The target was the YlbF family regulator from Streptococcus halichoeri.

Target sequence: MSDYELALAHLITRLKQHPSILAYHAAKQELYQLPALSKKAYEMKVKQQDGIIFTHIAKDLAAEQSLQRAQSLARELDQHPLVEAYRAKMQDASDLLHHITQMIEEELNKEF

Starting minibinder: MSPEERAFEVILPIIMAVLYEGEPPSGGPPLTVEEILELYKEDLDDRAVERIARRLERFLEENS

Backbone model:
Amino acid sequence: MSDYELALAHLITRLKQHPSILAYHAAKQELYQLPALSKKAYEMKVKQQDGIIFTHIAKDLAAEQSLQRAQSLARELDQHPLVEAYRAKMQDASDLLHHITQMIEEELNKEF
Amino acid sequence: MSPEERAFEVILPIIMAVLYEGEPPSGGPPLTVEEILELYKEDLDDRAVERIARRLERFLEENS
């Protein structure tokens, strides 16, 4: 194993063990253990995508109907405690990624 | 493009693959860490990748 491969393996291990990542994965696992909820989330994503597609081909009524269905499903999902927990942990993980990105961009811009 | 910038272009997708467990955030096939490294292997500066990866590891330790 080369030095850079070893460094990447250590980084990946550290990332997977970060409290924010562990909590996000745990919340995601709990959500996926509820098939009815997972099915509803999948349908919501399909209807969002349908709305984008229908807008792109100027089928405005179909686009509106698809987006209204997606919004209705999103409201139903928003009322579930596991969805609330998942979204909170997803935001925490996204914040970590944002901090990582900022740190690297600052390092790359320290030319003075 | 500097070697550090190229290293980050490879490391960022790897971080995202770990975050999403290989699932893309929107449609399309997932890329594994190995597939990402294979795509960039000829353009990678091994020492730049090592330096950026160790820097990130230290950041995670300090911000755990």
């Amino acid at each position: 194993m080369s030095d850079y491969e070893l460094a990447l393996a250590h980084l990946i291990t550290r990332l997977k063990q970060h409290p924010s990542i562990l909590a996000y994965h745990a919340a995601k696992q709990e959500l996926y253990q509820l098939p009815a909820l997972s099915k509803k989330a999948y349908e919501m994503k399909v209807k969002q995508q349908d709305g984008i597609i229908f807008t792109h081909i100027a089928k405005d009524l179909a686009a509106e109907q698809s987006l209204q269905r997606a919004q209705s499903l999103a409201r139903e999902l928003d009322q579930h405690p596991l969805v609330e927990a998942y979204r909170a942990k997803m935001q925490d993980a996204s914040d970590l990624l944002h901090h990582i990105t900022q740190m690297i961009e600052e390092e790359l811009n320290k030319e003075f | 493009m500097s070697p550090e910038e190229r290293a980050f272009e490879v490391i960022l997708p790897i971080i995202m693959a770990v975050l999403y467990e290989g699932e893309p955030p929107s449609g399309g096939p997932p890329l594994t860490v190995e597939e990402i490294l294979e795509l960039y292997k000829e353009d990678l500066d091994d020492r730049a990748v090592e330096r950026i990866a160790r820097r990130l590891e230290r950041f995670l330790e300090e911000n755990s």

All structures and binding effects described here were computed, not measured in experiments.

## Mutant 1

I15->S + R55->H + F59->W lowered predicted affinity relative to the starting design, which remained the reference. Binder I15 had rested against target L15, R55 had formed a salt bridge with target E107, and F59 had covered target H99, I100 and M103. The mutant could not be placed reliably. A polar serine or bulky tryptophan may have suited these largely hydrophobic sites poorly, but their effects could not be separated.

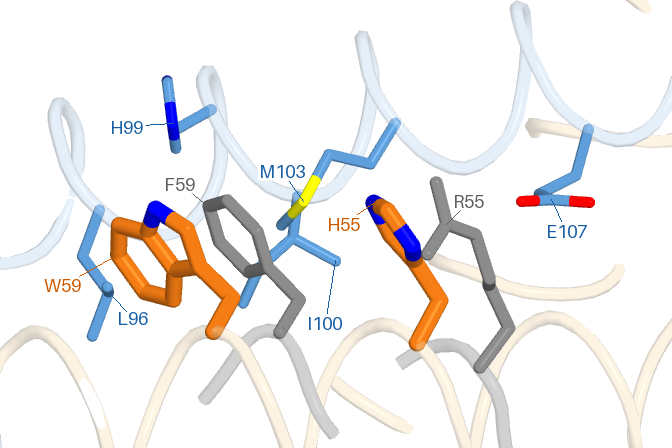
F59->W and R55->H are shown with target L96, H99, I100, M103 and E107, with old side chains gray, new ones orange and target residues blue. Throughout, dashed lines are the polar contacts of just the one model drawn; the description keeps to bonds found in a majority of the models.

## Mutant 2

E57->V increased predicted affinity and became the new reference. In binder helix 3, the glutamate had touched target H10 and formed a salt bridge with R14. Valine gave up the charge pair, kept both neighbors and also reached target L11. This suggested that a compact nonpolar group was worth more here than the salt bridge.

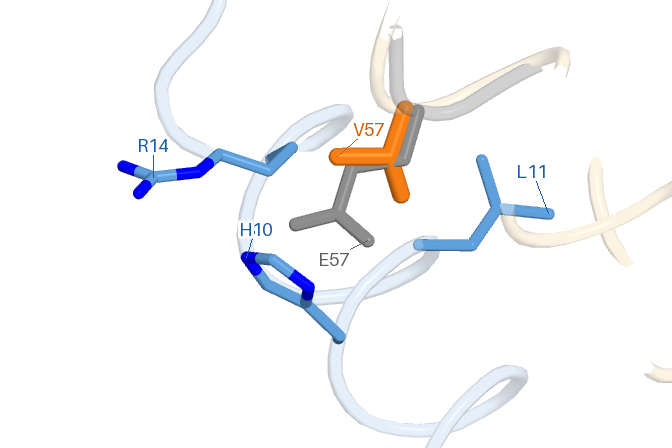
E57->V is shown beside target H10, L11 and R14.

## Mutant 3

V33->I + V57->D + L60->Y was expected to be a far weaker binder and was dropped. In the reference, binder V33 in helix 2 met target I12, V57 met target H10, L11 and R14, and L60 lay among target R14, L15, H18 and L96. No dependable pose emerged for the mutant. Charge beside target L11 and crowding by tyrosine were both plausible causes.

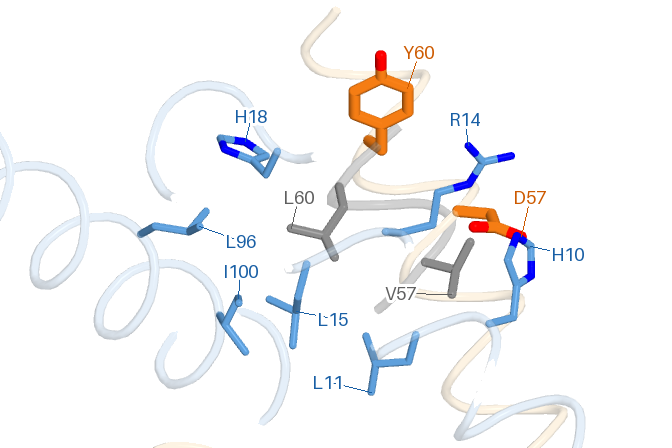
L60->Y and V57->D are overlaid on the reference pose, near target H10, L11, R14, L15, H18 and L96.

## Mutant 4

E23->Q left predicted affinity about the same, so the reference stood. This binder loop glutamate had made a salt bridge with target K28 and hydrogen bonds to target Y32 and Y86. Neutral glutamine only grazed K28. Those polar links apparently added little, perhaps because water competes well for such groups.

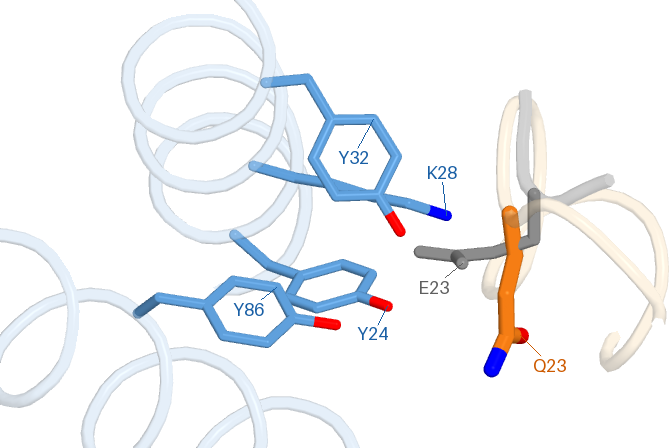
E23->Q is shown with target Y24, K28, Y32 and Y86.

## Mutant 5

With E61->Y, predicted affinity decreased, and the glutamate was retained. Tyrosine still lay against target R14 but could not reproduce the salt bridge. Nearby in helix 3, binder L60 lost contact with target H18 and L96, and binder N63 lost its backbone hydrogen bond to H18. The charge pair may have helped seat this end of the helix.

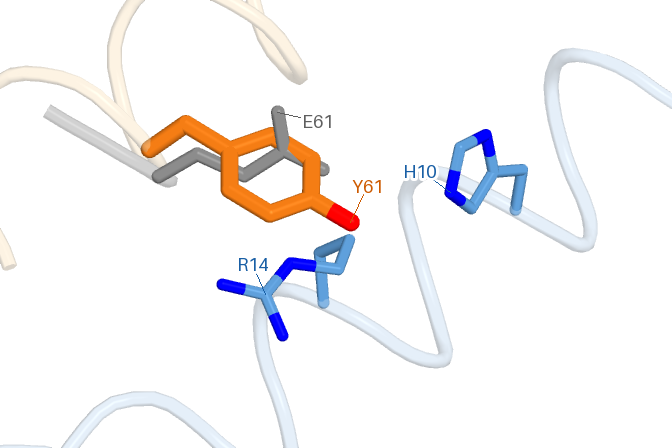
E61->Y is shown next to target H10 and R14.

## Mutant 6

V18->I gave a weaker predicted binder and was not kept. Both versions of this helix 1 residue touched target I12, L15 and K16 and made a backbone hydrogen bond to target H25. The contacts did not explain the decrease, although a snug site might have had little room for the extra carbon.

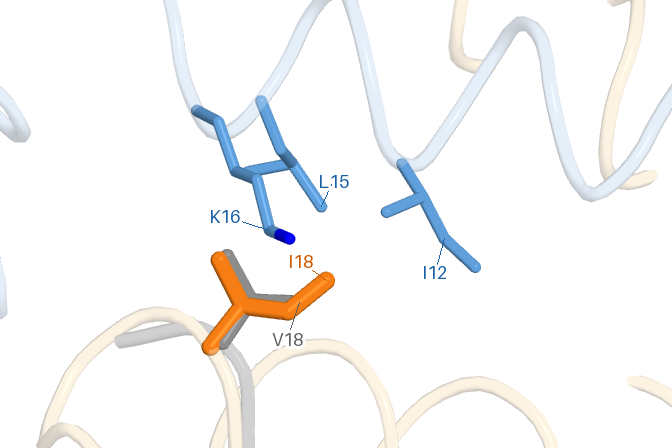
V18->I is shown among target I12, L15 and K16.

## Mutant 7

E50->V made no clear difference to predicted affinity and was set aside. In helix 3, binder E50 had touched target D3, Y4 and A7, bringing two negative charges close together. Valine removed that pairing and kept the Y4 and A7 contacts. Either the repulsion was mild or contact shifts elsewhere offset its relief.

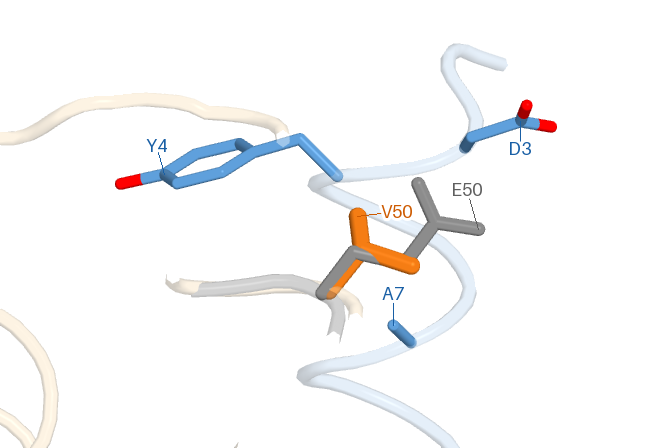
E50->V is shown with target D3, Y4 and A7.

## Mutant 8

E23->D + L56->V + S64->K was expected to bind about as well as the reference, which stayed in place. The shorter aspartate kept the hydrogen bonds to target Y32 and Y86 but lost the salt bridge to K28. Valine in helix 3 preserved leucine's contacts with target L11, I100 and I104. At the binder's end, serine had touched target P19, whereas lysine only brushed H18.

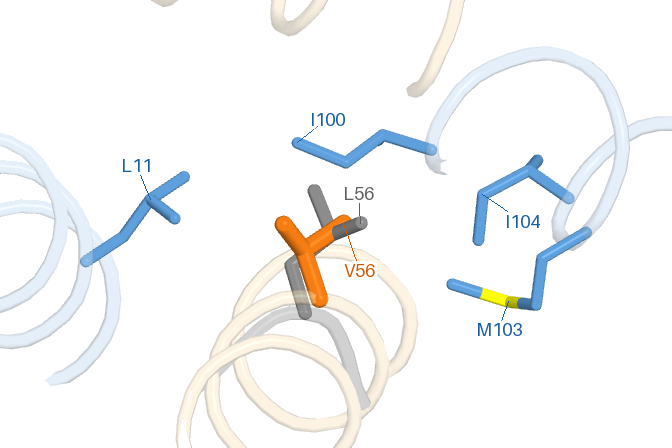
L56->V is shown facing target L11, I100, M103 and I104.

## Mutant 9

L12->R + L56->I raised predicted affinity, and both replacements entered the reference. Binder position 12 in helix 1 exchanged a hydrophobic contact with target L97 for a salt bridge with target E105, while binder I15 picked up L97. Isoleucine at 56 kept the same partners as leucine. The new charge pair was a plausible source of the gain, but neither replacement was tested alone.

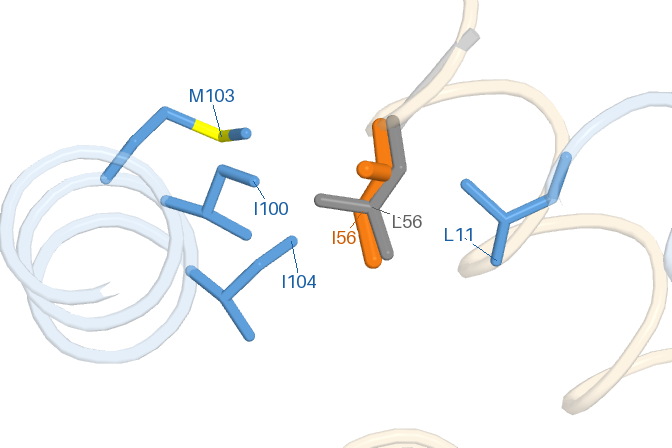
L56->I is shown with target L11, I100, M103 and I104.

## Mutant 10

After S2->N, predicted affinity was essentially unchanged, and the serine stayed. Near the binder's N terminus, it had touched target F112, while asparagine found no lasting partner. A salt bridge appeared elsewhere, between binder E21 and target K16, without an evident net benefit.

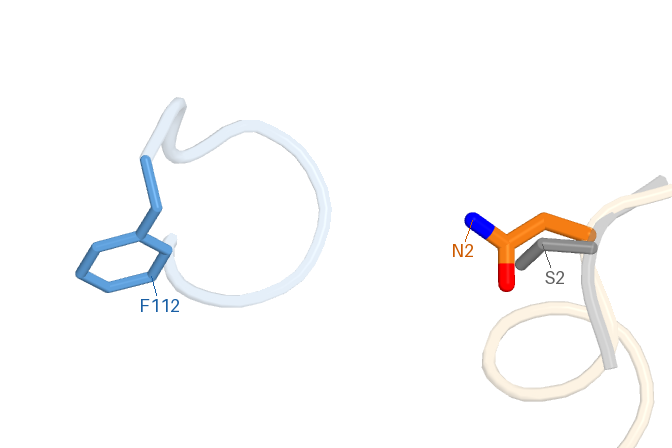
S2->N is shown near target F112.

## Mutant 11

F8->A + L19->I + I56->V was expected to be a stronger binder and became the reference. In helix 1, F8 had leaned on target T101 and I104, whereas alanine only skimmed I104 and L108. Binder position 19 shifted from target Y24 and A93 to L15, I21 and L97, keeping its backbone hydrogen bond to H25, and binder Y20 took up Y24. Valine at 56 added target M103 to the existing contacts. Smaller or differently branched side chains may have let the helices settle better, though no single replacement could be credited.

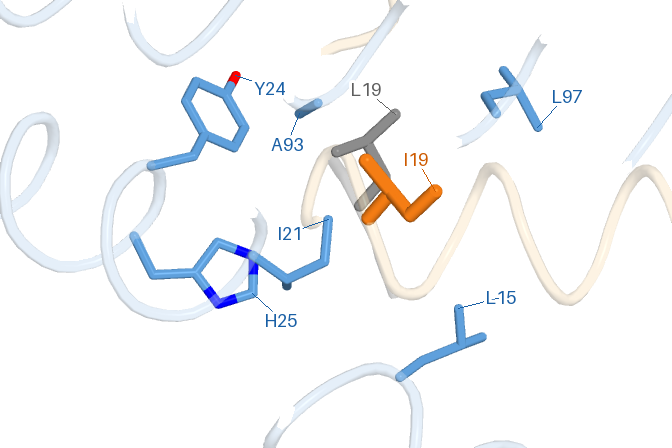
L19->I is shown among target L15, I21, Y24, H25, A93 and L97.

## Mutant 12

I15->A + M16->R decreased predicted affinity and was discarded. In helix 1, binder I15 had pressed against target L15 and I100, but alanine scarcely reached L15 and L97. Arginine, like methionine, touched target L97, now bringing a charge near that nonpolar side chain. Binder Y20 also lost its hydrogen bond to target S94. Either reduced hydrophobic packing or the added charge could have been responsible.

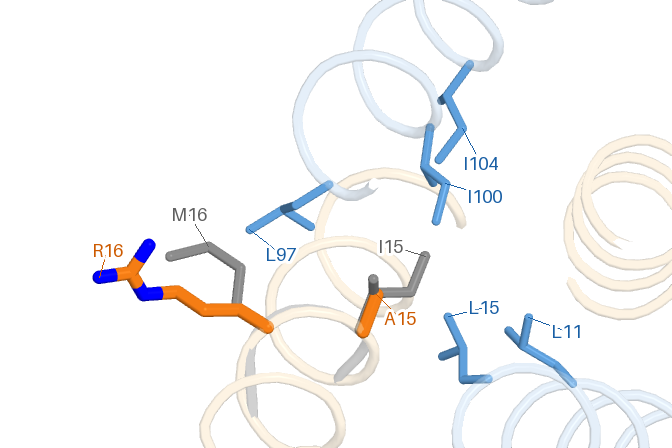
I15->A and M16->R are shown with target L11, L15, L97, I100 and I104.

## Mutant 13

M16->R + L37->V was expected to bind more weakly, leaving the reference unchanged. Arginine again met target L97, while shortening binder L37 in helix 2 left only a faint contact with target L8. As in mutant 12, binder Y20 lost its bond to target S94 and binder L44 parted from target Y4. The repetition cast suspicion on M16->R, although both mutants also trimmed a hydrophobic side chain.

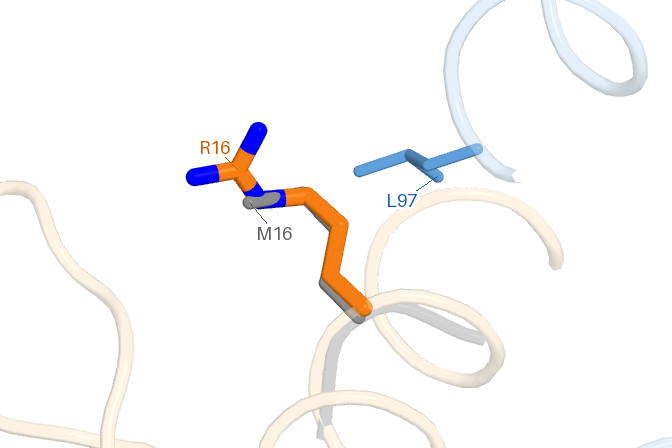
M16->R is shown beside target L97.

## Mutant 14

D46->P had little effect on predicted affinity and was not adopted. Both residues lay against target Y4, although binder I19 lost its contact with target L15. Proline often disrupts a helix, but it was probably tolerated here because the start of helix 3 did not need its backbone to donate a hydrogen bond.

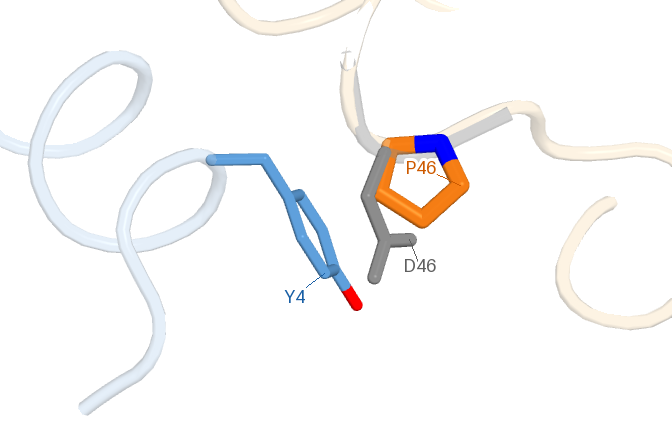
D46->P is shown against target Y4.

## Mutant 15

With D46->P + R55->L, predicted affinity stayed about level, and the reference held. Proline again preserved the contact with target Y4. In helix 3, leucine lost arginine's salt bridge to target E107 but still touched both M103 and E107, suggesting that it could stand in for arginine's nonpolar stem.

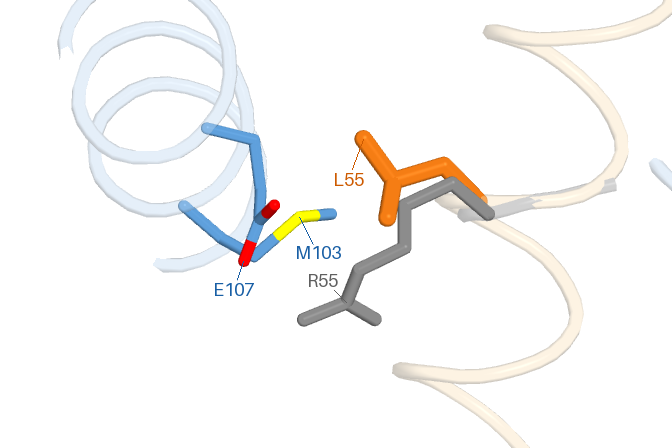
R55->L is shown with target M103 and E107.

## Mutant 16

R55->L alone was expected to bind much like the reference and was not carried forward. Again the contacts with target M103 and E107 survived while the salt bridge disappeared. Without the proline, this was more direct evidence that binder position 55 did not need a charge.

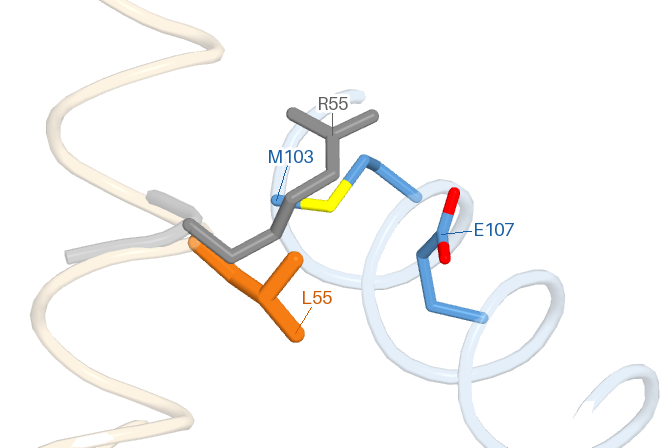
The single replacement R55->L is shown beside target M103 and E107.

## The resulting design

The best design was mutant 11, expected to be a far stronger binder than the start, with a confidently predicted interface. Its net replacements were F8->A + L12->R + L19->I + L56->V + E57->V.

Final sequence: MSPEERAAEVIRPIIMAVIYEGEPPSGGPPLTVEEILELYKEDLDDRAVERIARRVVRFLEENS

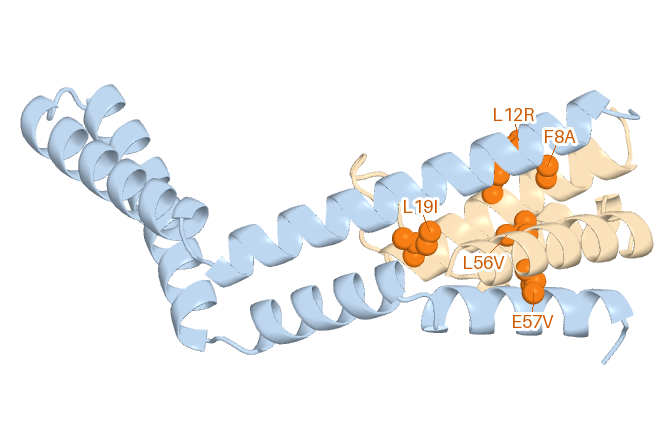
The final complex is shown with the target pale blue, the binder pale orange and side chains that differ from the start as orange spheres.

## What the target wanted

The predictions favored well-fitted hydrophobic side chains over target L8, L11, I12, L15, L96, L97, I100, M103 and I104. The binder supplied I14, I15, M16, V18 and I19 from helix 1, V33 and L37 from helix 2, and V56, V57, F59 and L60 from helix 3. Valine in place of glutamate at 57 was the only gain traced to a single replacement. More bulk was not necessarily better, since position 18 preferred valine to isoleucine.

Salt bridges were favored selectively. Binder E61 opposite target R14 appeared worth keeping, and arginine at binder position 12 accompanied a gain, whereas the charges at binder positions 23 and 55 seemed dispensable.

The predictions argued against enlarging binder V18 or exchanging E61 for tyrosine. Less certainly, because the replacements came in combinations, they disfavored shrinking binder I15 or L37, placing arginine at 16, and pairing aspartate at 57 with tyrosine at 60.